Mutating a nanobody against Methanoplanus glutaredoxin

The surface this nanobody covers is made mostly of loops, with part of a strand and a short stretch of helix, and it mixes acidic side chains with hydrophobic ones. It belongs to a glutaredoxin from Methanoplanus.

Target sequence: MGENLNIVVYTLEICPNCEILKTFIKANGFEYSELDLSDPVNMTELRLNNVFVREAPVLQVGDTFLTSSEIFKEGSVNADTVLPLIKGD

Starting nanobody: DVQLVESGGGLVQAGGSLRLSCAASGFTVSTSNMYWGRQAPGKGREWVSGILVIGDYIAYASSVKGRFTISRDNAKNTLYLQMNNLKPEDTALYYCVKKEFVYDSSYGPSTPIDYWGQGTQVTVSS

Predicted starting complex, target first:
Amino acid sequence: MGENLNIVVYTLEICPNCEILKTFIKANGFEYSELDLSDPVNMTELRLNNVFVREAPVLQVGDTFLTSSEIFKEGSVNADTVLPLIKGD
Amino acid sequence: DVQLVESGGGLVQAGGSLRLSCAASGFTVSTSNMYWGRQAPGKGREWVSGILVIGDYIAYASSVKGRFTISRDNAKNTLYLQMNNLKPEDTALYYCVKKEFVYDSSYGPSTPIDYWGQGTQVTVSS
């Protein structure tokens, strides 16, 4: 339930919202892996999954992807959207 | 070969301004992921600002946002950092950085490589 090993955060080197999301995931007791969004291989993978990215972060849990506009509301993590996803609900 | 030469540092009073330059050779600035980093005495390196190829993305660390402006001059192959309203905590050695990714010949993960210049010192007196 609380151990989802398939959580991936696509980040950039300088990304305040990336830090907010990573802090949120860790604070809720989950681990994640990071992929660098500036690496063309990772951007290509996202495009192959029909994810078209203009800003970081992107959150992937299993086969589900959330873009920054879906992750955040008014500068903070939209817990109603994100928390059920990382919990596996 | 990749070369990055920073200049424009110096001693400045708090509230003052400096413009840093990074003359690049061996690659094209306008098609590369470029950053400014800094290292204050006794502290680790931290990222300051970046200008990335993807989405024409420009980012700033929260501590400098609104005060620093990253830009580039493609004709001169040069990266800039305009620093306004400088504070004593901005005192650091400032580095120009190029990030690239190297792929093994196999279908393996990429390896990030950062090229750092030698840095230019900025000292902000109170």

Residues are numbered sequentially along each chain, not by an antibody scheme. No binding was measured; every structure and effect here is a computed prediction.

At the start, binder Tyr35, Trp47 and Lys99 gather around target Glu13, while CDR2 meets target Leu12, Ile14, Leu37 and Met43. In CDR3, Phe101 lies against target Asp36, Ser38 and Asp39, and Tyr103 and Ser110 hydrogen-bond to Asp39. All mutations are in the binder. Each variant is compared with the parent sequence, the best design so far, and its mutations are kept only if it improves on that parent.

Does the P112E variant represent a predicted improvement in binding?

Result: No, a large regression. Pro112 in CDR3 has no lasting target contact, and with glutamate there the nanobody cannot be placed reliably. An extra negative charge may be unwelcome near target Glu13 and Asp36 in this parent.

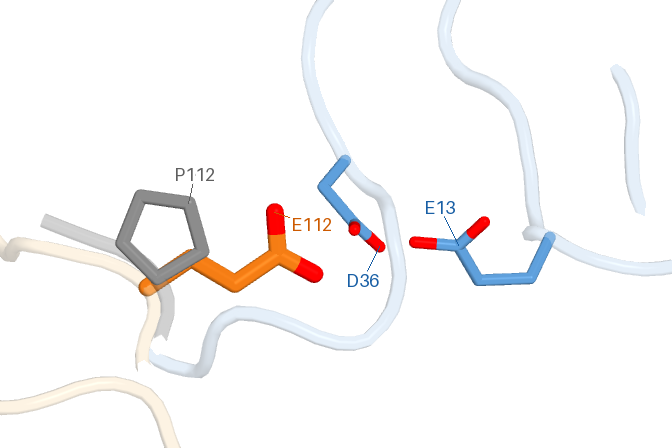
P112E overlaid on the parent's pose near target Glu13 and Asp36, with the old side chain gray, the new one orange and target residues blue. Dashes in these pictures mark polar contacts in a single prediction; a bond that most other predictions lack is treated as absent in the text.

Is the G50P, Y57V, A59L, F101M variant predicted to bind more strongly?

Result: No, it appears to bind far more weakly. In the parent, binder Gly50 grazes target Ile14, Ala59 rests against it, Tyr57 meets Leu12, and Phe101 covers Asp36, Ser38 and Asp39. Two aromatic rings go at once and no dependable binding mode remains, but no single mutation can be blamed.

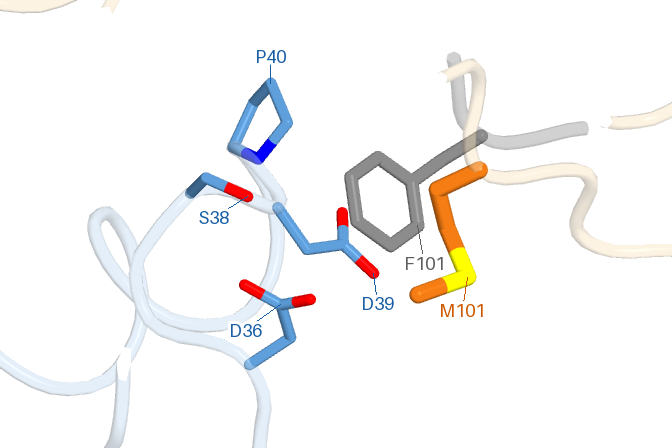
F101M overlaid on the parent's pose, with target Asp36, Ser38, Asp39 and Pro40.

What is the predicted impact of L52K on binding strength?

Result: It decreases sharply. Leu52 in CDR2 makes a hydrophobic contact with target Leu12, and the lysine variant has no settled position. Burying a charge is costly unless it pairs well, which this parent may not allow.

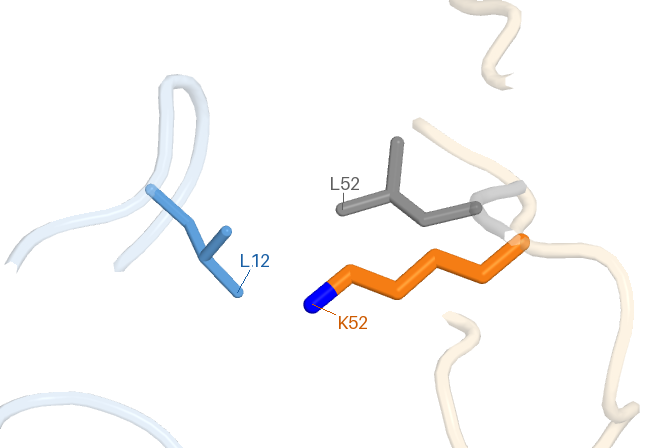
L52K overlaid on the parent's pose, with target Leu12.

Is it true that L52K with G55F would leave predicted binding unaffected?

Result: No, it would drop steeply. Binder Gly55 has no regular target contact, and a ring there does not make up for replacing Leu52. The modelled complex is uncertain, as with L52K alone, so little is learned about Phe55.

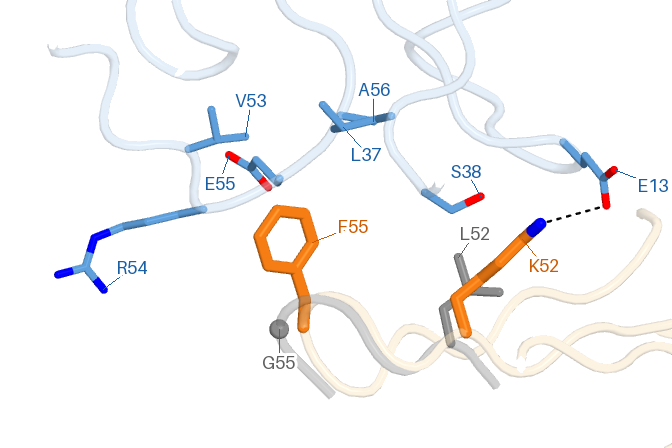
G55F and L52K, with target Glu13, Leu37, Ser38 and Val53 through Ala56.

Does the Y35W, F101L variant improve predicted binding?

Result: No, it is a major regression. Tyr35 in CDR1 sits against target Glu13 and Ile14, where tryptophan may be too bulky, and leucine lacks the flat face that Phe101 offers target Asp36, Ser38 and Asp39. Either could explain why no convincing complex forms.

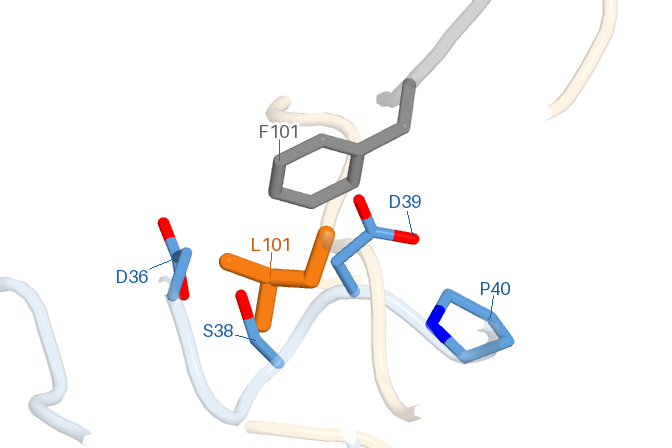
F101L overlaid on the parent's pose, with target Asp36, Ser38, Asp39 and Pro40.

Is the L52P, I54L, F101D, Y103L variant expected to bind more strongly?

Result: No, it appears much weaker, with no trustworthy placement. The mutations disturb binder Leu52 against target Leu12 and Ile54 against Leu37 and Met43, and remove the Tyr103 hydroxyl that bonds to Asp39. Binder Asp101 would also face two target aspartates, a plausible source of repulsion, though the effects cannot be separated.

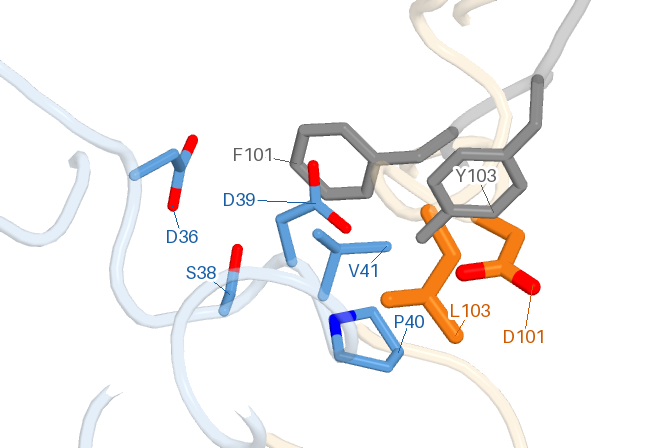
Y103L and F101D overlaid on the parent's pose, with target Asp36 and Ser38 through Val41.

How does G50P alone affect modelled binding strength?

Result: It decreases greatly. Binder Gly50 only brushes target Ile14, so that contact does not explain why the binding mode is lost. Proline restricts the backbone, perhaps in a way these neighbors cannot accommodate.

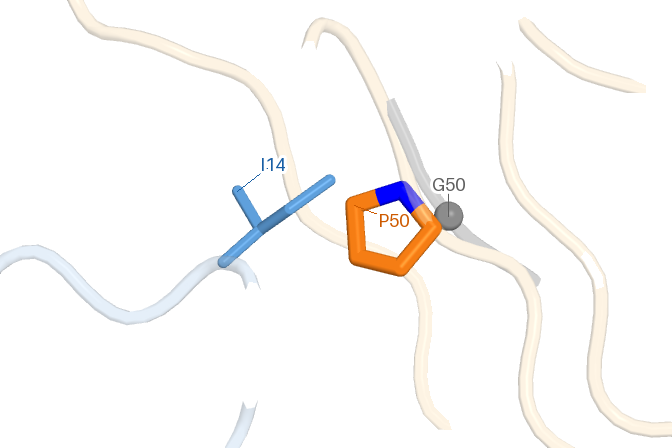
G50P overlaid on the parent's pose, with target Ile14.

Would N33S, A59I, K99R and Y103R together leave predicted binding unaffected?

Result: No, it would drop, despite several new contacts. Binder Ser33 hydrogen-bonds to the backbone of target Ser38, which Asn33 only skimmed, and Ile59 reaches Leu12 as well as Ile14. Arg99 keeps the salt bridge to target Glu13 and adds Asp36, while Arg103 replaces a hydrogen bond to Asp39 with a salt bridge. However, binder Tyr35 loses its packing against Glu13 and Ile14, which may outweigh the gains.

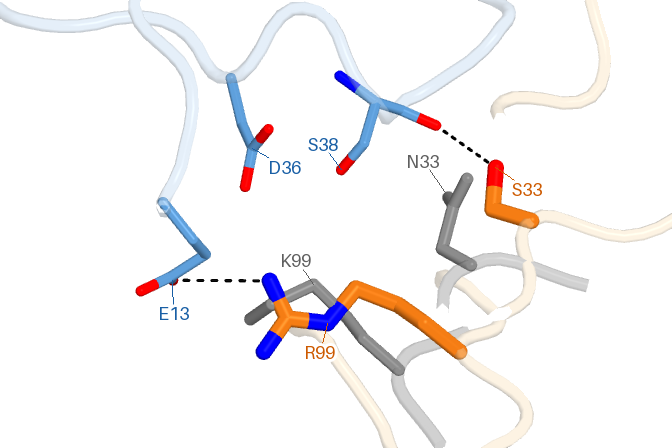
K99R and N33S, with target Glu13, Asp36 and Ser38.

Does the G55F, Y103V variant represent a predicted improvement?

Result: Yes, an improvement, and it becomes the parent sequence. Where binder Gly55 made no steady contact, Phe55 lies against target Leu37, Val53, Arg54 and Glu55. Binder Val103 gives up tyrosine's contacts with Asp39 and Val41. Covering a partly hydrophobic patch with a ring is the likelier source of the gain, although neither mutation is tested alone.

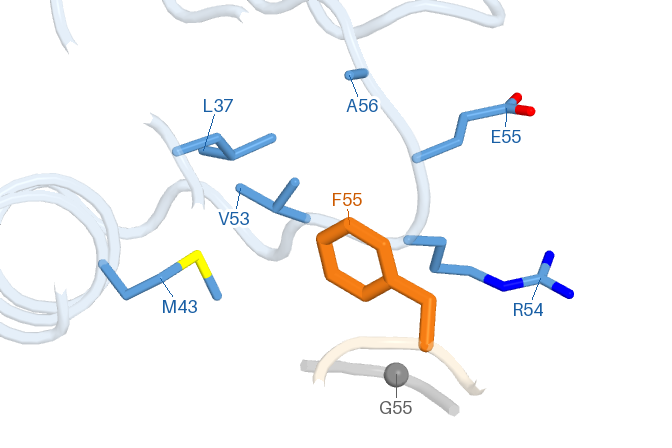
G55F, with target Leu37, Met43 and Val53 through Ala56.

Is G50P predicted to strengthen binding in this new parent?

Result: No, the variant appears to bind far more weakly. Glycine's light touch on target Ile14 again gives way to an uncertain complex. Binder Phe55 and Val103 are not enough to make the proline tolerable.

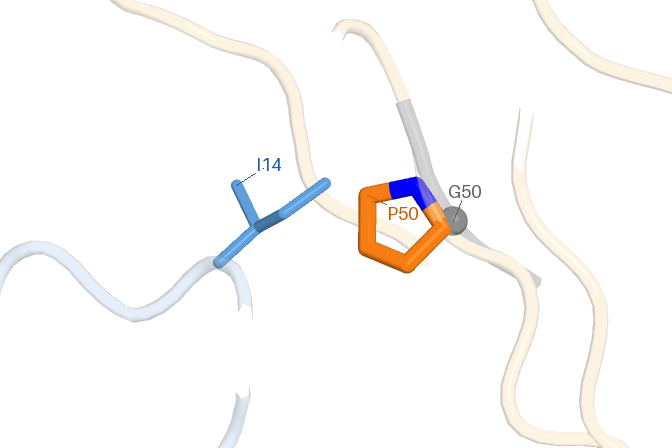
G50P overlaid on the parent's pose, with target Ile14.

What is the expected impact of L52V with Y57V on binding strength?

Result: It decreases. Binder Val52 keeps leucine's contact with target Leu12 and adds Ser38. Val57, however, only grazes target Arg54, whereas Tyr57 lay against Leu12 and hydrogen-bonded to the Ile14 backbone. Binder Phe55 also loses target Glu55. The missing tyrosine is the probable cost, since valine has neither its reach nor its hydroxyl.

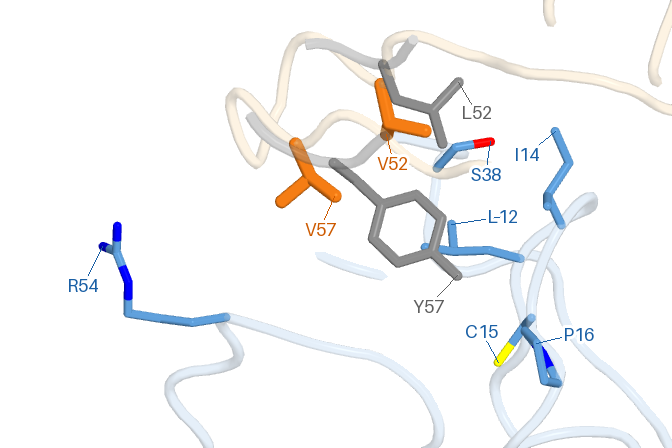
L52V and Y57V, with target Leu12, Ile14, Cys15, Pro16, Ser38 and Arg54.

Is it true that V53P would leave predicted binding unaffected?

Result: No, it would rise, and Pro53 joins the parent sequence. Neither valine nor proline at this CDR2 position holds a target contact, and neighboring Leu52 loosens against target Leu12. The contacts do not explain the gain; proline may steady the loop in a useful shape.

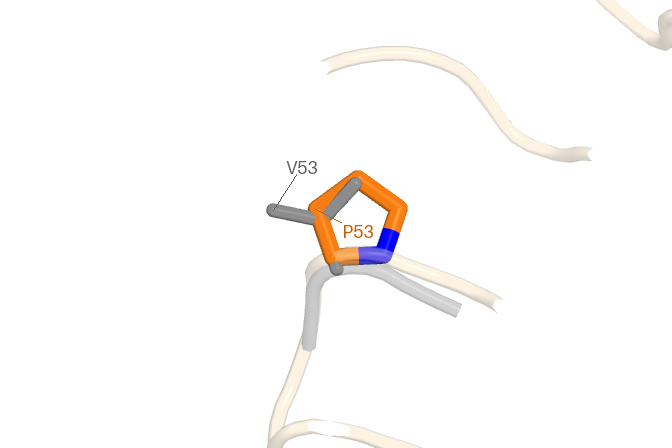
V53P, with no target residue close enough to be drawn.

Does the L52K, P112E variant improve modelled binding?

Result: No, it is a large regression. Binder Leu52 now only skims target Leu12 and Ser38, and Pro112 has no steady contact, so little packing is at stake. Even so, the two charged replacements leave the nanobody without a reliable placement.

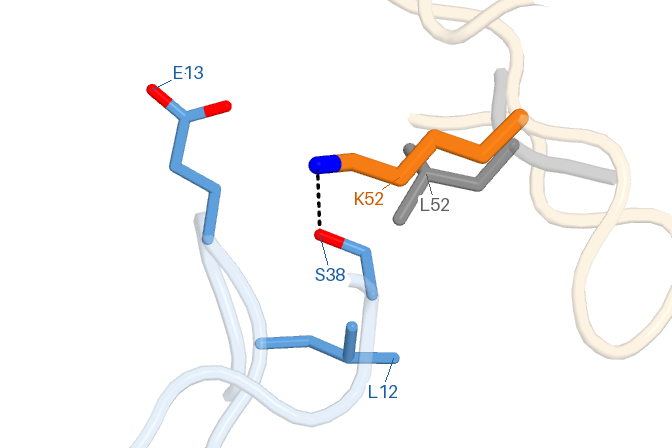
L52K, with target Leu12, Glu13 and Ser38.

Is the G50P, L52K, P109T, P112E variant predicted to bind more strongly?

Result: Yes, it appears stronger, and all four mutations enter the parent sequence. Binder Pro50 settles against target Ile14 more fully than glycine did. Lys52 turns leucine's faint contacts into packing against target Leu12 and Ser38, a hydrogen bond to Ser38, and salt bridges to Glu13 and Asp36. Thr109 just reaches target Val41, while Glu112 sits near the like charge of Asp36. Binder Tyr35 takes over from Trp47 in hydrogen-bonding to Glu13, and Tyr57 gains a bond to that residue's backbone.

Three of these mutations lower predicted binding when tried alone in earlier parents. Adding G50P and P109T reverses the outcome of the preceding variant, perhaps by positioning the lysine so that its charge is satisfied. The credit belongs to the combination.

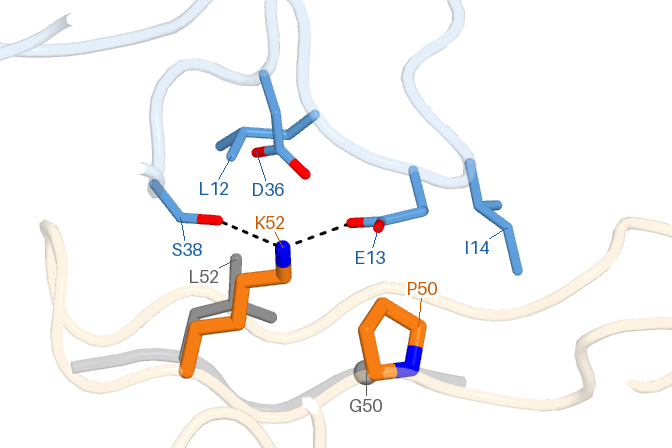
L52K and G50P, with target Leu12, Glu13, Ile14, Asp36 and Ser38.

How do P50W and K99H together affect predicted binding strength?

Result: It decreases sharply, and no dependable complex is found. Tryptophan may be too large for the place where binder Pro50 meets target Ile14. Histidine, shorter than lysine and mostly neutral, is unlikely to keep the salt bridges from Lys99 to target Glu13 and Asp36. Either could be responsible.

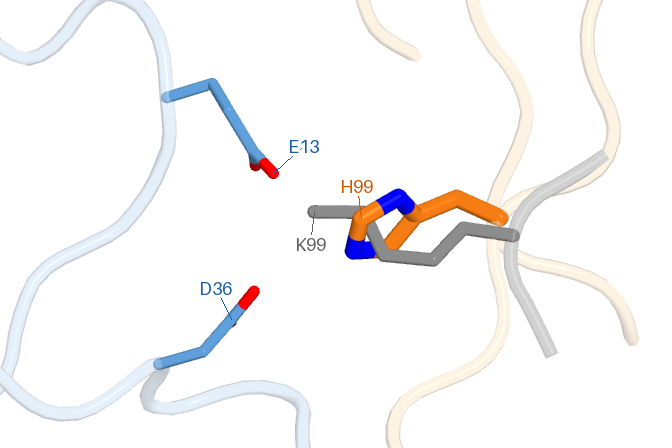
K99H overlaid on the parent's pose, with target Glu13 and Asp36.

Would Y107S leave predicted binding unaffected?

Result: Yes, essentially unaffected, so the parent stays. Neither tyrosine nor serine at this CDR3 position has a lasting target contact, which probably explains why the ring is dispensable.

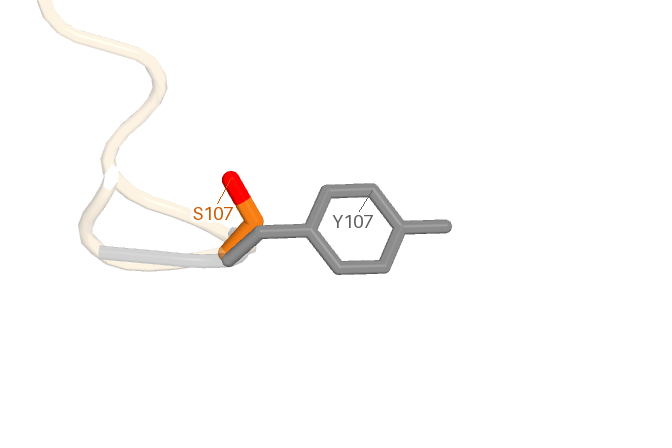
Y107S, with no target residue close enough to be drawn.

The best design carries G50P, L52K, V53P, G55F, Y103V, P109T and P112E, and is predicted to bind far better than the starting nanobody.

Final sequence: DVQLVESGGGLVQAGGSLRLSCAASGFTVSTSNMYWGRQAPGKGREWVSPIKPIFDYIAYASSVKGRFTISRDNAKNTLYLQMNNLKPEDTALYYCVKKEFVVDSSYGTSTEIDYWGQGTQVTVSS

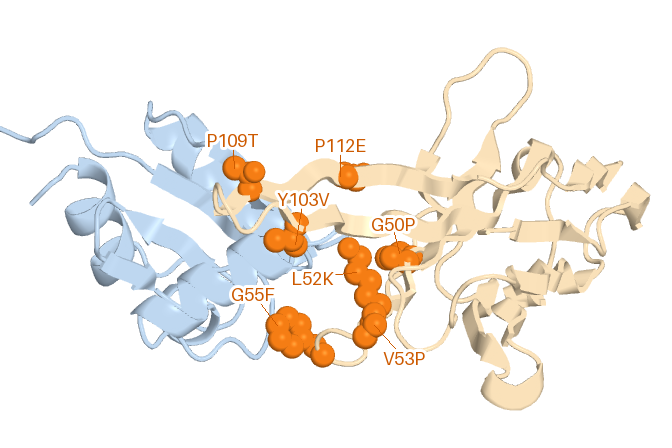
The final complex, with the target pale blue, the binder pale orange and side chains that differ from the start as orange spheres.

For this target, the predictions favor positive charge facing Glu13 and Asp36, supplied by binder Lys99 and, in the right setting, Lys52. They favor tyrosines at binder positions 35 and 57 for hydrogen bonds to target Glu13 and the nearby backbone, and Trp47, Pro50 and Ala59 around target Ile14. Binder Ile54 and Phe55 give hydrophobic cover to the region around target Leu37, supported by a proline at 53. In CDR3, Phe101 spans target Asp36 to Pro40, Val103 meets Pro40 and Val41 in the final model, and Ser110 hydrogen-bonds to Asp39.

The predictions disfavor variants that remove the rings at binder positions 57 or 101, put tryptophan at 35 or 50, or replace Lys99, though each of these comes with other mutations. They also warn against introducing Pro50, Lys52 or Glu112 singly, since these are favored only together, alongside Thr109, in a parent that already has Pro53, Phe55 and Val103.